User: The target is the outer membrane lipoprotein Blc from Alphaproteobacteria: MRFLPRLLFAGAVLALAGCNPAEVYPVGNANVPQPKKSVELNRYLGKWFEQARYEASFQKDCEGVTAEYTLKRDGNVRVVNTCRQGAVNSVSRSAEATAKMVEGSNGSKLKVTFVWPFEGDYWVLDRADDYSWSIVGEPSGRNLWLLTRSSRVSDRQYATLVKQAASLGYDVSLLRRTQQ

The starting binder is a 76-residue minibinder: GLSEEEKAKKAEKIEILENLYKEMQAAAAGDPEDEDNKPISKEEFAEMLKSPMGQFMIVIRLQKHPDLFEEFKKLN

This is the structural model for those sequences.
């Protein structure tokens, strides 16, 4: 007997589970690939402009987002992120983090700490051969960043980055373009 | 892995940080255009801490409230 009442008892409970984190903080890629390219740290250092991100509702007020990476004396990476809250011409705010390289990752994986002792995963999933762009994610598939060395990119350059993110398995409909 | 004691210390810090963030949200209340007043669940806050951008957002939003940011700095 495949009657609805038995399925409704279990199914109705499952439908109400729609308040779980996956619905509020969606998974844009359920199968995040391992990074395939090595990352030479000295070529990755310096300033990056965020062109697009996956955005949870609590992240909606950042424009003009940049990240600057410098080498620390201990071999870790100093990270300074900057955001202009509300609009690209707004007052900027910055915060500093330390990033540690994940052993055995050929430079493609970092652990980033803005708030000790919490670590956020930072995976360079792909990058240009000349380090002009980088696609960054993490293993849950809930985060994605498209980064470039230039603050301005053409629509064609942007579309190419979006296509590359899609080729890695990301739902690009979740991407939000960052004003620069 | 983390030891049982280390897990307890992280959970305690998550709770303290969550309370500071809720105080920030209360201070931002009354401005519907201020994204800082958006409610966040305990589970969503835990997910923010696992993300570099989520951690960054916590820091820069607390910076807007000097007394709360001073409390935050004591935790680090």
């Amino acid at each position: 007997m495949r009657f609805l009442p038995r399925l409704l008892f279990a199914g109705a409970v499952l439908a109400l589970a729609g308040c779980n984190p996956a619905e509020v903080y969606p998974v844009g890629n359920a199968n995040v690939p391992q990074p395939k390219k090595s990352v030479e740290l000295n070529r990755y250092l310096g300033k990056w402009f965020e062109q697009a991100r996956y955005e949870a509702s609590f992240q909606k007020d950042c424009e003009g987002v940049t990240a600057e990476y410098t080498l620390k004396r201990d071999g870790n990476v100093r990270v300074v992120n900057t955001c202009r809250q509300g609009a690209v011409n707004s007052v900027s705010r910055s915060a500093e983090a330390t990033a540690k390289m994940v052993e055995g990752s050929n430079g493609s994986k970092l652990k980033v700490t803005f708030v000790w002792p919490f670590e956020g995963d930072y995976w360079v999933l792909d990058r240009a051969d000349d380090y002009s762009w980088s696609i960054v994610g993490e293993p849950s598939g809930r985060n994605l960043w498209l980064l470039t060395r230039s603050s301005r990119v053409s629509d064609r350059q942007y579309a190419t980055l979006v296509k590359q993110a899609a080729s890695l398995g990301y739902d690009v409909s979740l991407l939000r373009r960052t004003q620069q | 892995g983390l030891s049982e004691e280390e897990k307890a210390k992280k959970a305690e810090k998550i709770e303290i940080l969550e309370n500071l963030y809720k105080e920030m949200q209360a201070a931002a209340a009354g401005d519907p255009e201020d994204e800082d007043n958006k409610p966040i669940s305990k589970e969503e806050f835990a997910e923010m801490l696992k993300s570099p951008m989520g951690q960054f957002m916590i820091v820069i939003r607390l910076q807007k409230h000097p007394d709360l940011f001073e409390e935050f700095k004591k935790l680090n």

Where do they meet?

Reply: The binder's third helix lies across target strands around C83, A95 and V112. Its first helix and C-terminus flank the target's hydrophobic F114–F118 loop, and its second helix reaches target Y25 and F58. All structures and binding effects here come from computation, not experiment. Each variant mutates the best binder so far, the parent sequence.

User: What's the verdict on L17Y, E35D and D36N?

Reply: Stronger predicted binding, so this becomes the parent sequence. In the first helix, Y17 keeps leucine's contacts with target V115 and F118 and adds a hydrogen bond to the W116 backbone. Binder loop positions 35 and 36 leave target D61, plausibly easing repulsion between acids. Either change could explain the gain.

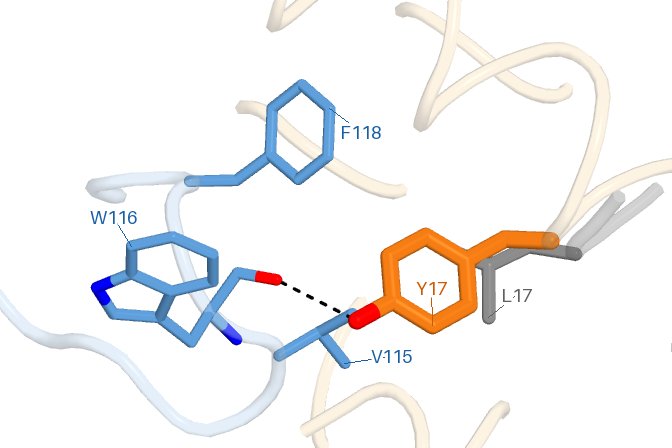
L17Y beside target V115, W116 and F118, with the old side chain gray, the new orange and target residues blue. Here and below, any dashes link polar atoms that lie close in one sampled model; the text counts only contacts that most of the models share.

User: How does N37Y, K64D and N76Y compare with the parent sequence?

Reply: It is predicted to bind far worse, although D64 forms a salt bridge with target R93. Terminal Y76 rests against target W116 and P117 but gives up asparagine's backbone hydrogen bonds, a possible cost. Position 37 has no lasting contact either way.

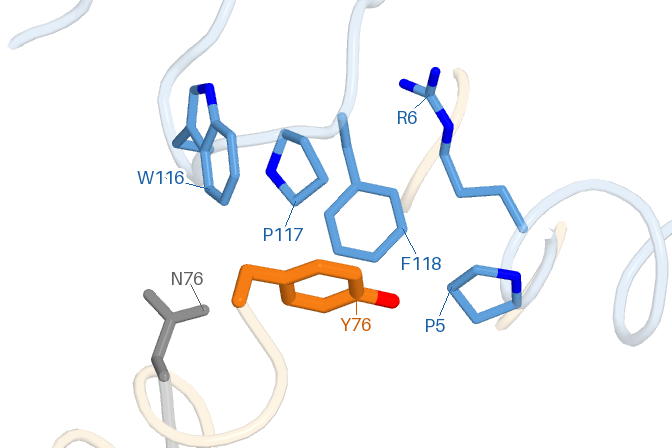
N76Y near target W116, P117 and F118, with the old binder overlaid on the new pose.

User: Do M48I, F56I and R61F make a better or worse binder?

Reply: A far worse one, computationally, with no reliable placement. In the parent sequence, F56 fills a broad target patch including C83, A95 and F114, which isoleucine may be too small to cover. Binder M48 and R61 both meet target F58, and phenylalanine cannot replace arginine's side-chain hydrogen bond.

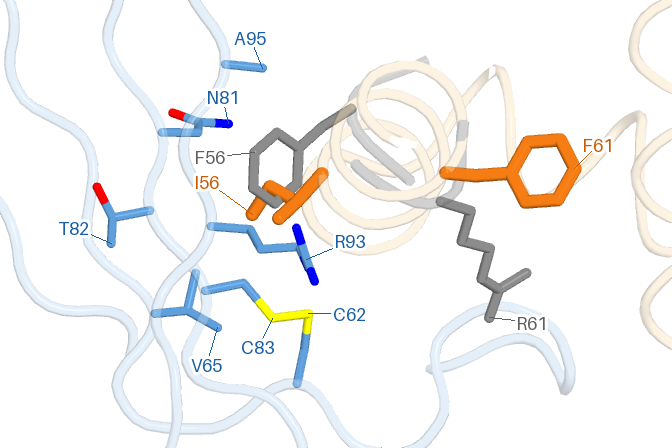
F56I and R61F, overlaid on the earlier pose, near target C62, C83 and A95.

User: True or false: L49M and M53W change binding very little.

Reply: False; predicted binding deteriorates. M49 keeps leucine's partners, while W53 retains target W145 and trades Q59 for C62. Binder Q55 and R61 lose backbone hydrogen bonds, perhaps because the bulky ring disturbs the third helix's fit.

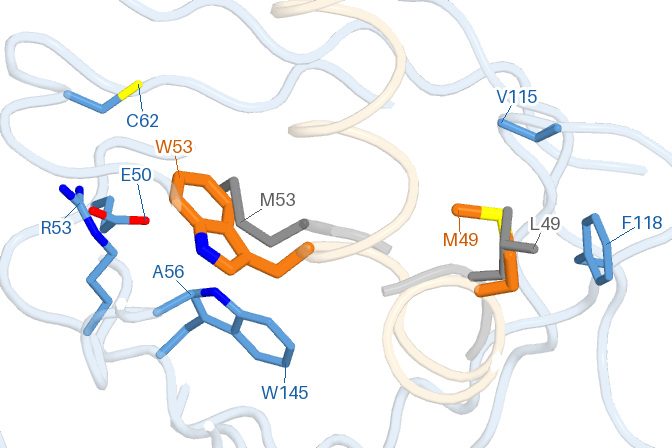
M53W and L49M among target C62, V115, F118 and W145.

User: What's the call on Y17L, D35E and S51N?

Reply: Weaker modelled binding. Loop residue N51 preserves serine's hydrogen bond to target N143 and adds contact with W145, while E35 reaches target K60. These may not offset L17 losing target F118 and the W116 hydrogen bond.

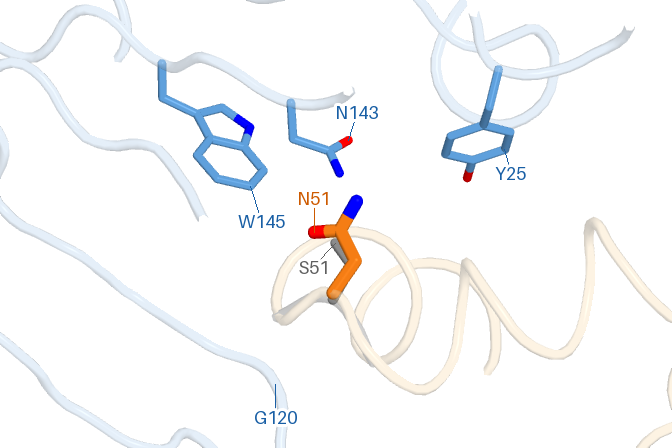
S51N near target N143 and W145.

User: Where do Y17R, L49Y and K50Q leave the binder?

Reply: Far below the parent sequence in predicted binding. R17 and Y49 both keep target F118 but lose V115, suggesting that this greasy surface poorly suits a charge or a larger residue at 49. Position 50 only grazes the target, before and after.

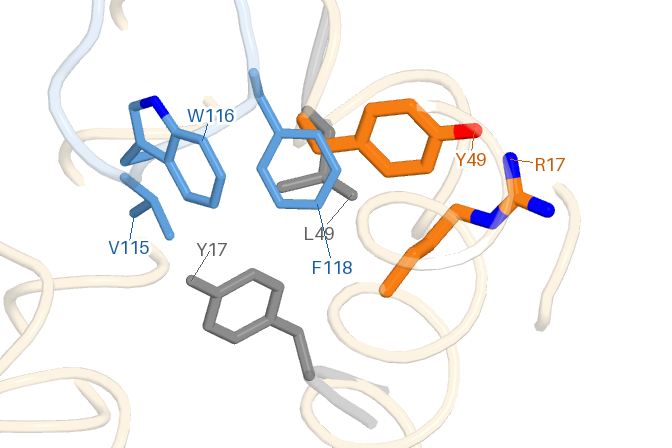
L49Y and Y17R beside target V115, W116 and F118.

User: Better or worse with E44K, Q55Y and I60L?

Reply: Much worse, the model predicts, and the binder shifts. In the third helix, Q55 hydrogen-bonds to the backbone of target F114, V115 and F118; tyrosine loses all of that bonding. L60 also loses target C83, while K44 adds contact with target E23.

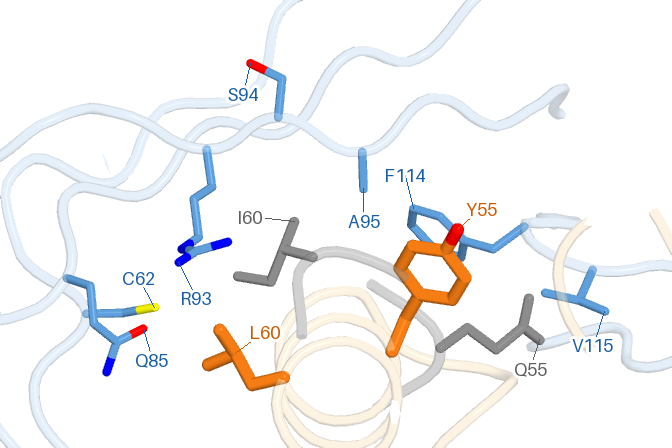
Q55Y and I60L near target R93, A95, F114 and V115.

User: True or false: Y17M and F72L make little difference.

Reply: False; computed binding weakens. L72, in the fourth helix, still touches target V115. M17 keeps only target F118 and lacks tyrosine's hydroxyl for hydrogen bonding, which may explain the drop.

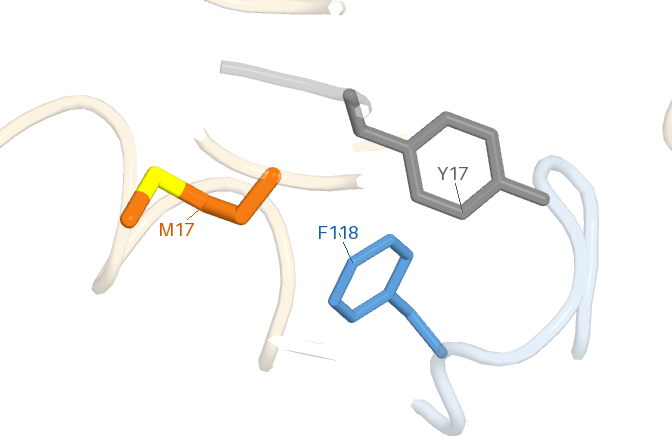
Y17M beside target F118, with the old binder overlaid on the new pose.

User: What's the verdict on E44D and Q55L?

Reply: Much weaker predicted binding, despite a new salt bridge from D44 to target R142. L55 still touches target F114 and F118, but its hydrocarbon side chain cannot bond to their backbone. Greasy contact seems a poor substitute for the amide.

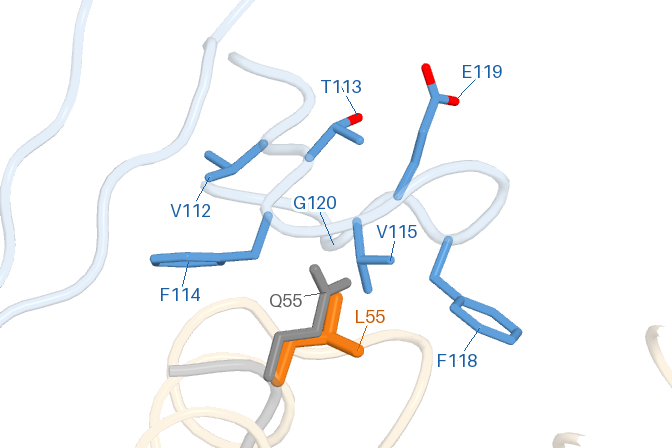
Q55L beside target F114, V115 and F118.

User: How does F45Q, M48R and I60P compare?

Reply: It is expected to bind far worse, and finds no dependable pose. Proline probably disrupts the third helix where I60 meets target C83 and R93. R48 brings charge to the contact with target F58, and replacing F45, which has no stable target contact, might weaken the binder's core.

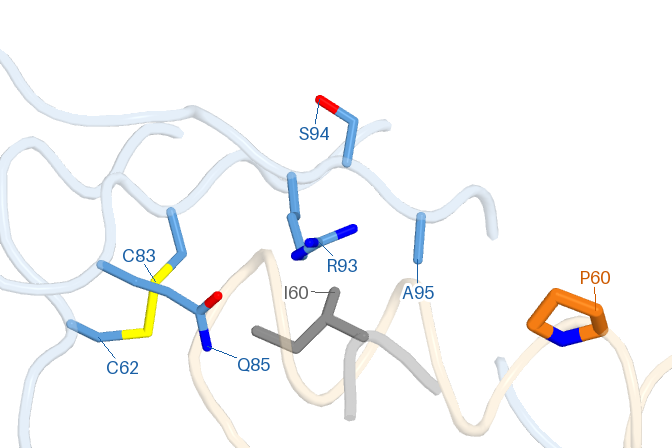
I60P, overlaid on the earlier pose, near target C83 and R93.

User: Do Y17L and N36D give a better or worse binder?

Reply: A worse one, by prediction. L17 only brushes target V115 and F118 and loses the W116 hydrogen bond. Position 36 stays clear of the target, so the contacts point toward the missing tyrosine.

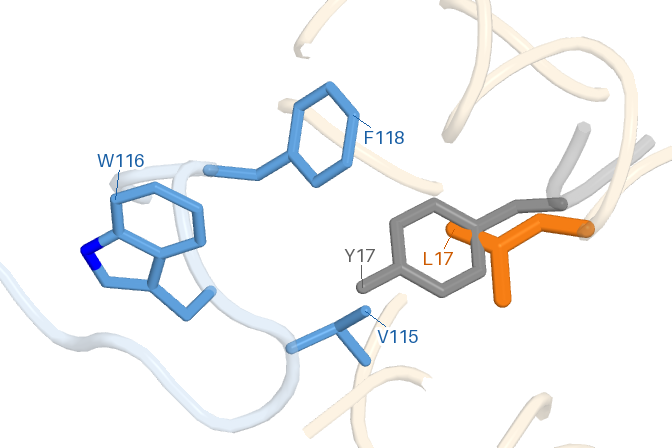
Y17L beside target V115, W116 and F118.

User: True or false: F45Q and M48L hardly affect binding.

Reply: False; predicted binding falls sharply. In the second helix, L48 keeps target F58 and adds Y25, while Q45 stays off the target. These contacts don't explain the fall; losing F45's support within the binder is one possibility.

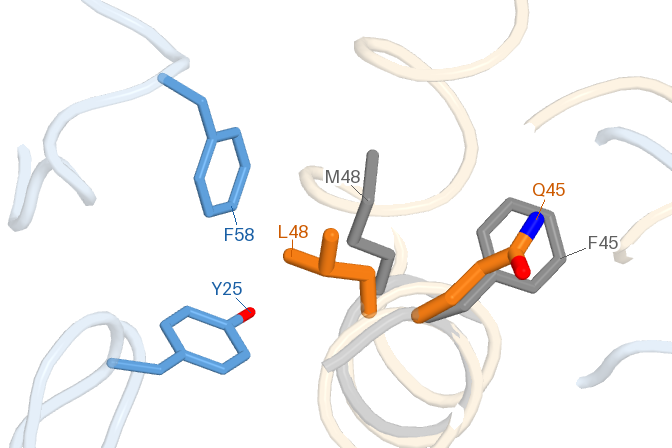
M48L and F45Q with target Y25 and F58.

User: What's the call on Y17L and A29P?

Reply: Weaker computed binding. L17 holds target F118 but loses V115 and the W116 hydrogen bond. P29 makes no lasting target contact, though proline could strain the first helix.

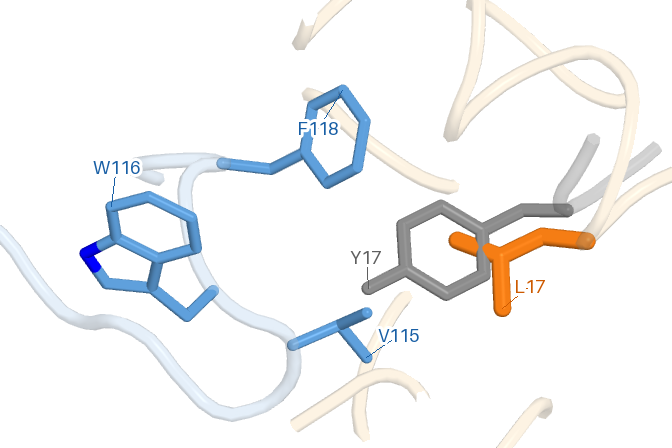
Y17L with target V115, W116 and F118.

User: How does M53F, Q55M and F56M fare against the parent sequence?

Reply: It is predicted to bind far worse, with no trustworthy docking. The third helix loses Q55's amide and F56's ring together, and gains a rigid ring where M53 meets target Q59 and W145. Their separate costs are unknown.

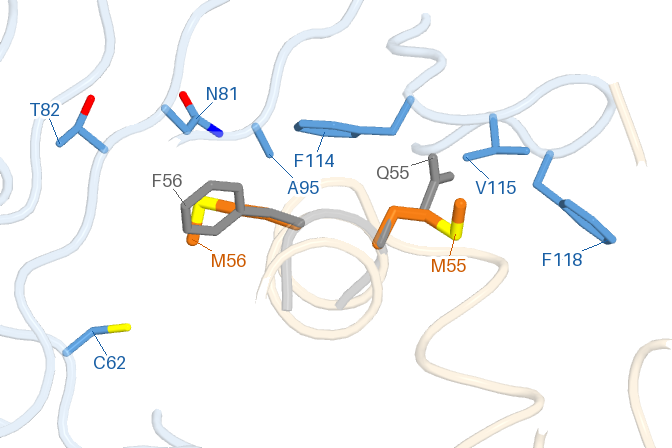
F56M and Q55M near target A95, F114, V115 and F118.

User: Better or worse with I40L and N76Q?

Reply: Better, the model predicts, making this the new parent sequence. Loop residue L40 reaches target F58, where isoleucine had no stable contact. The longer Q76 gives up the hydrogen bond to target F114, keeps the one to W116, and nestles against V115 and W116. Binder I16 also gains target W116 and P117, though other first-helix contacts go. Both mutations may contribute.

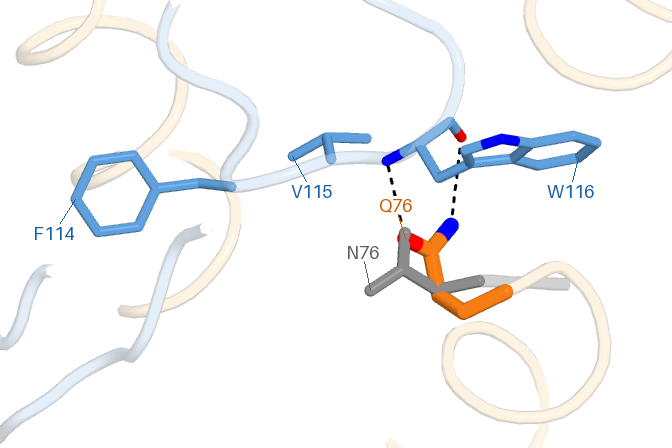
N76Q beside target F114, V115 and W116.

User: True or false: E15L, I16K and Q76N change binding very little.

Reply: False; modelled binding deteriorates. K16 loses isoleucine's hydrophobic contact with target W116 and P117. N76 regains the hydrogen bond to target F114 but loses glutamine's packing, suggesting that extra bonding alone isn't enough. Position 15 remains off the interface.

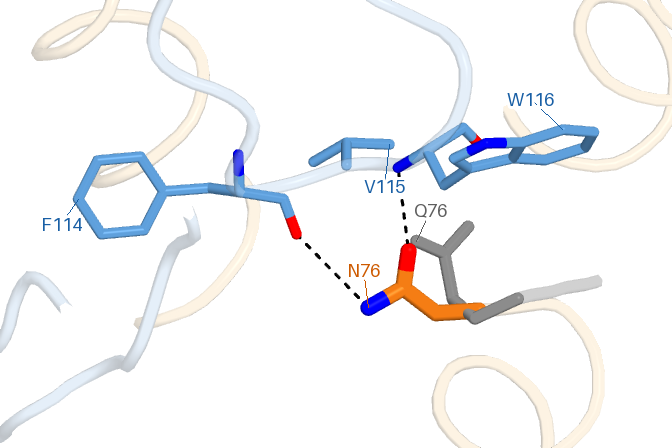
Q76N beside target F114, V115 and W116.

User: Which design comes out best overall?

Reply: The one carrying L17Y, E35D, D36N, I40L and N76Q, with a confidently modelled interface and better predicted binding than the start: GLSEEEKAKKAEKIEIYENLYKEMQAAAAGDPEDDNNKPLSKEEFAEMLKSPMGQFMIVIRLQKHPDLFEEFKKLQ

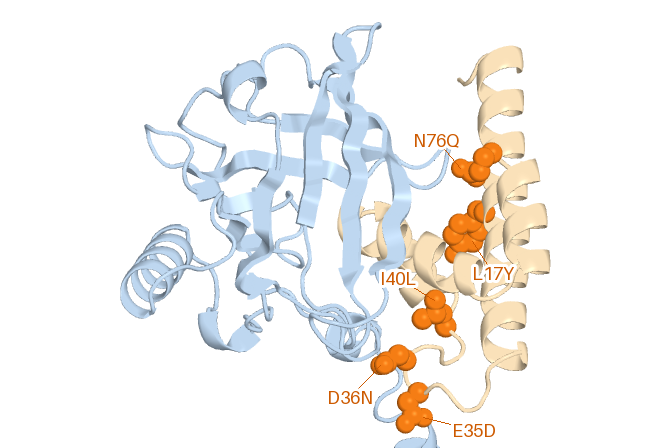
The final complex, target pale blue and binder pale orange, with mutated side chains as orange spheres.

User: So what does this target want from a binder?

Reply: The predictions favor a third helix with glutamine at 55 to bond to the target's loop backbone, phenylalanine at 56 to cover the strands, and M53 and I60 alongside. Around target V115–F118, they favor hydrophobic I16, L49 and F72, glutamine at 76, and tyrosine at 17, although that tyrosine retains only its F118 contact in the final model. Binder L40 and M48 supply nonpolar contact with target F58.

They disfavor losing the amide at 55, placing charges against hydrophobic patches, putting proline in helices and replacing F45. New salt bridges do not rescue the variants that gain them. Because every variant combines mutations, these preferences for individual positions remain inferences.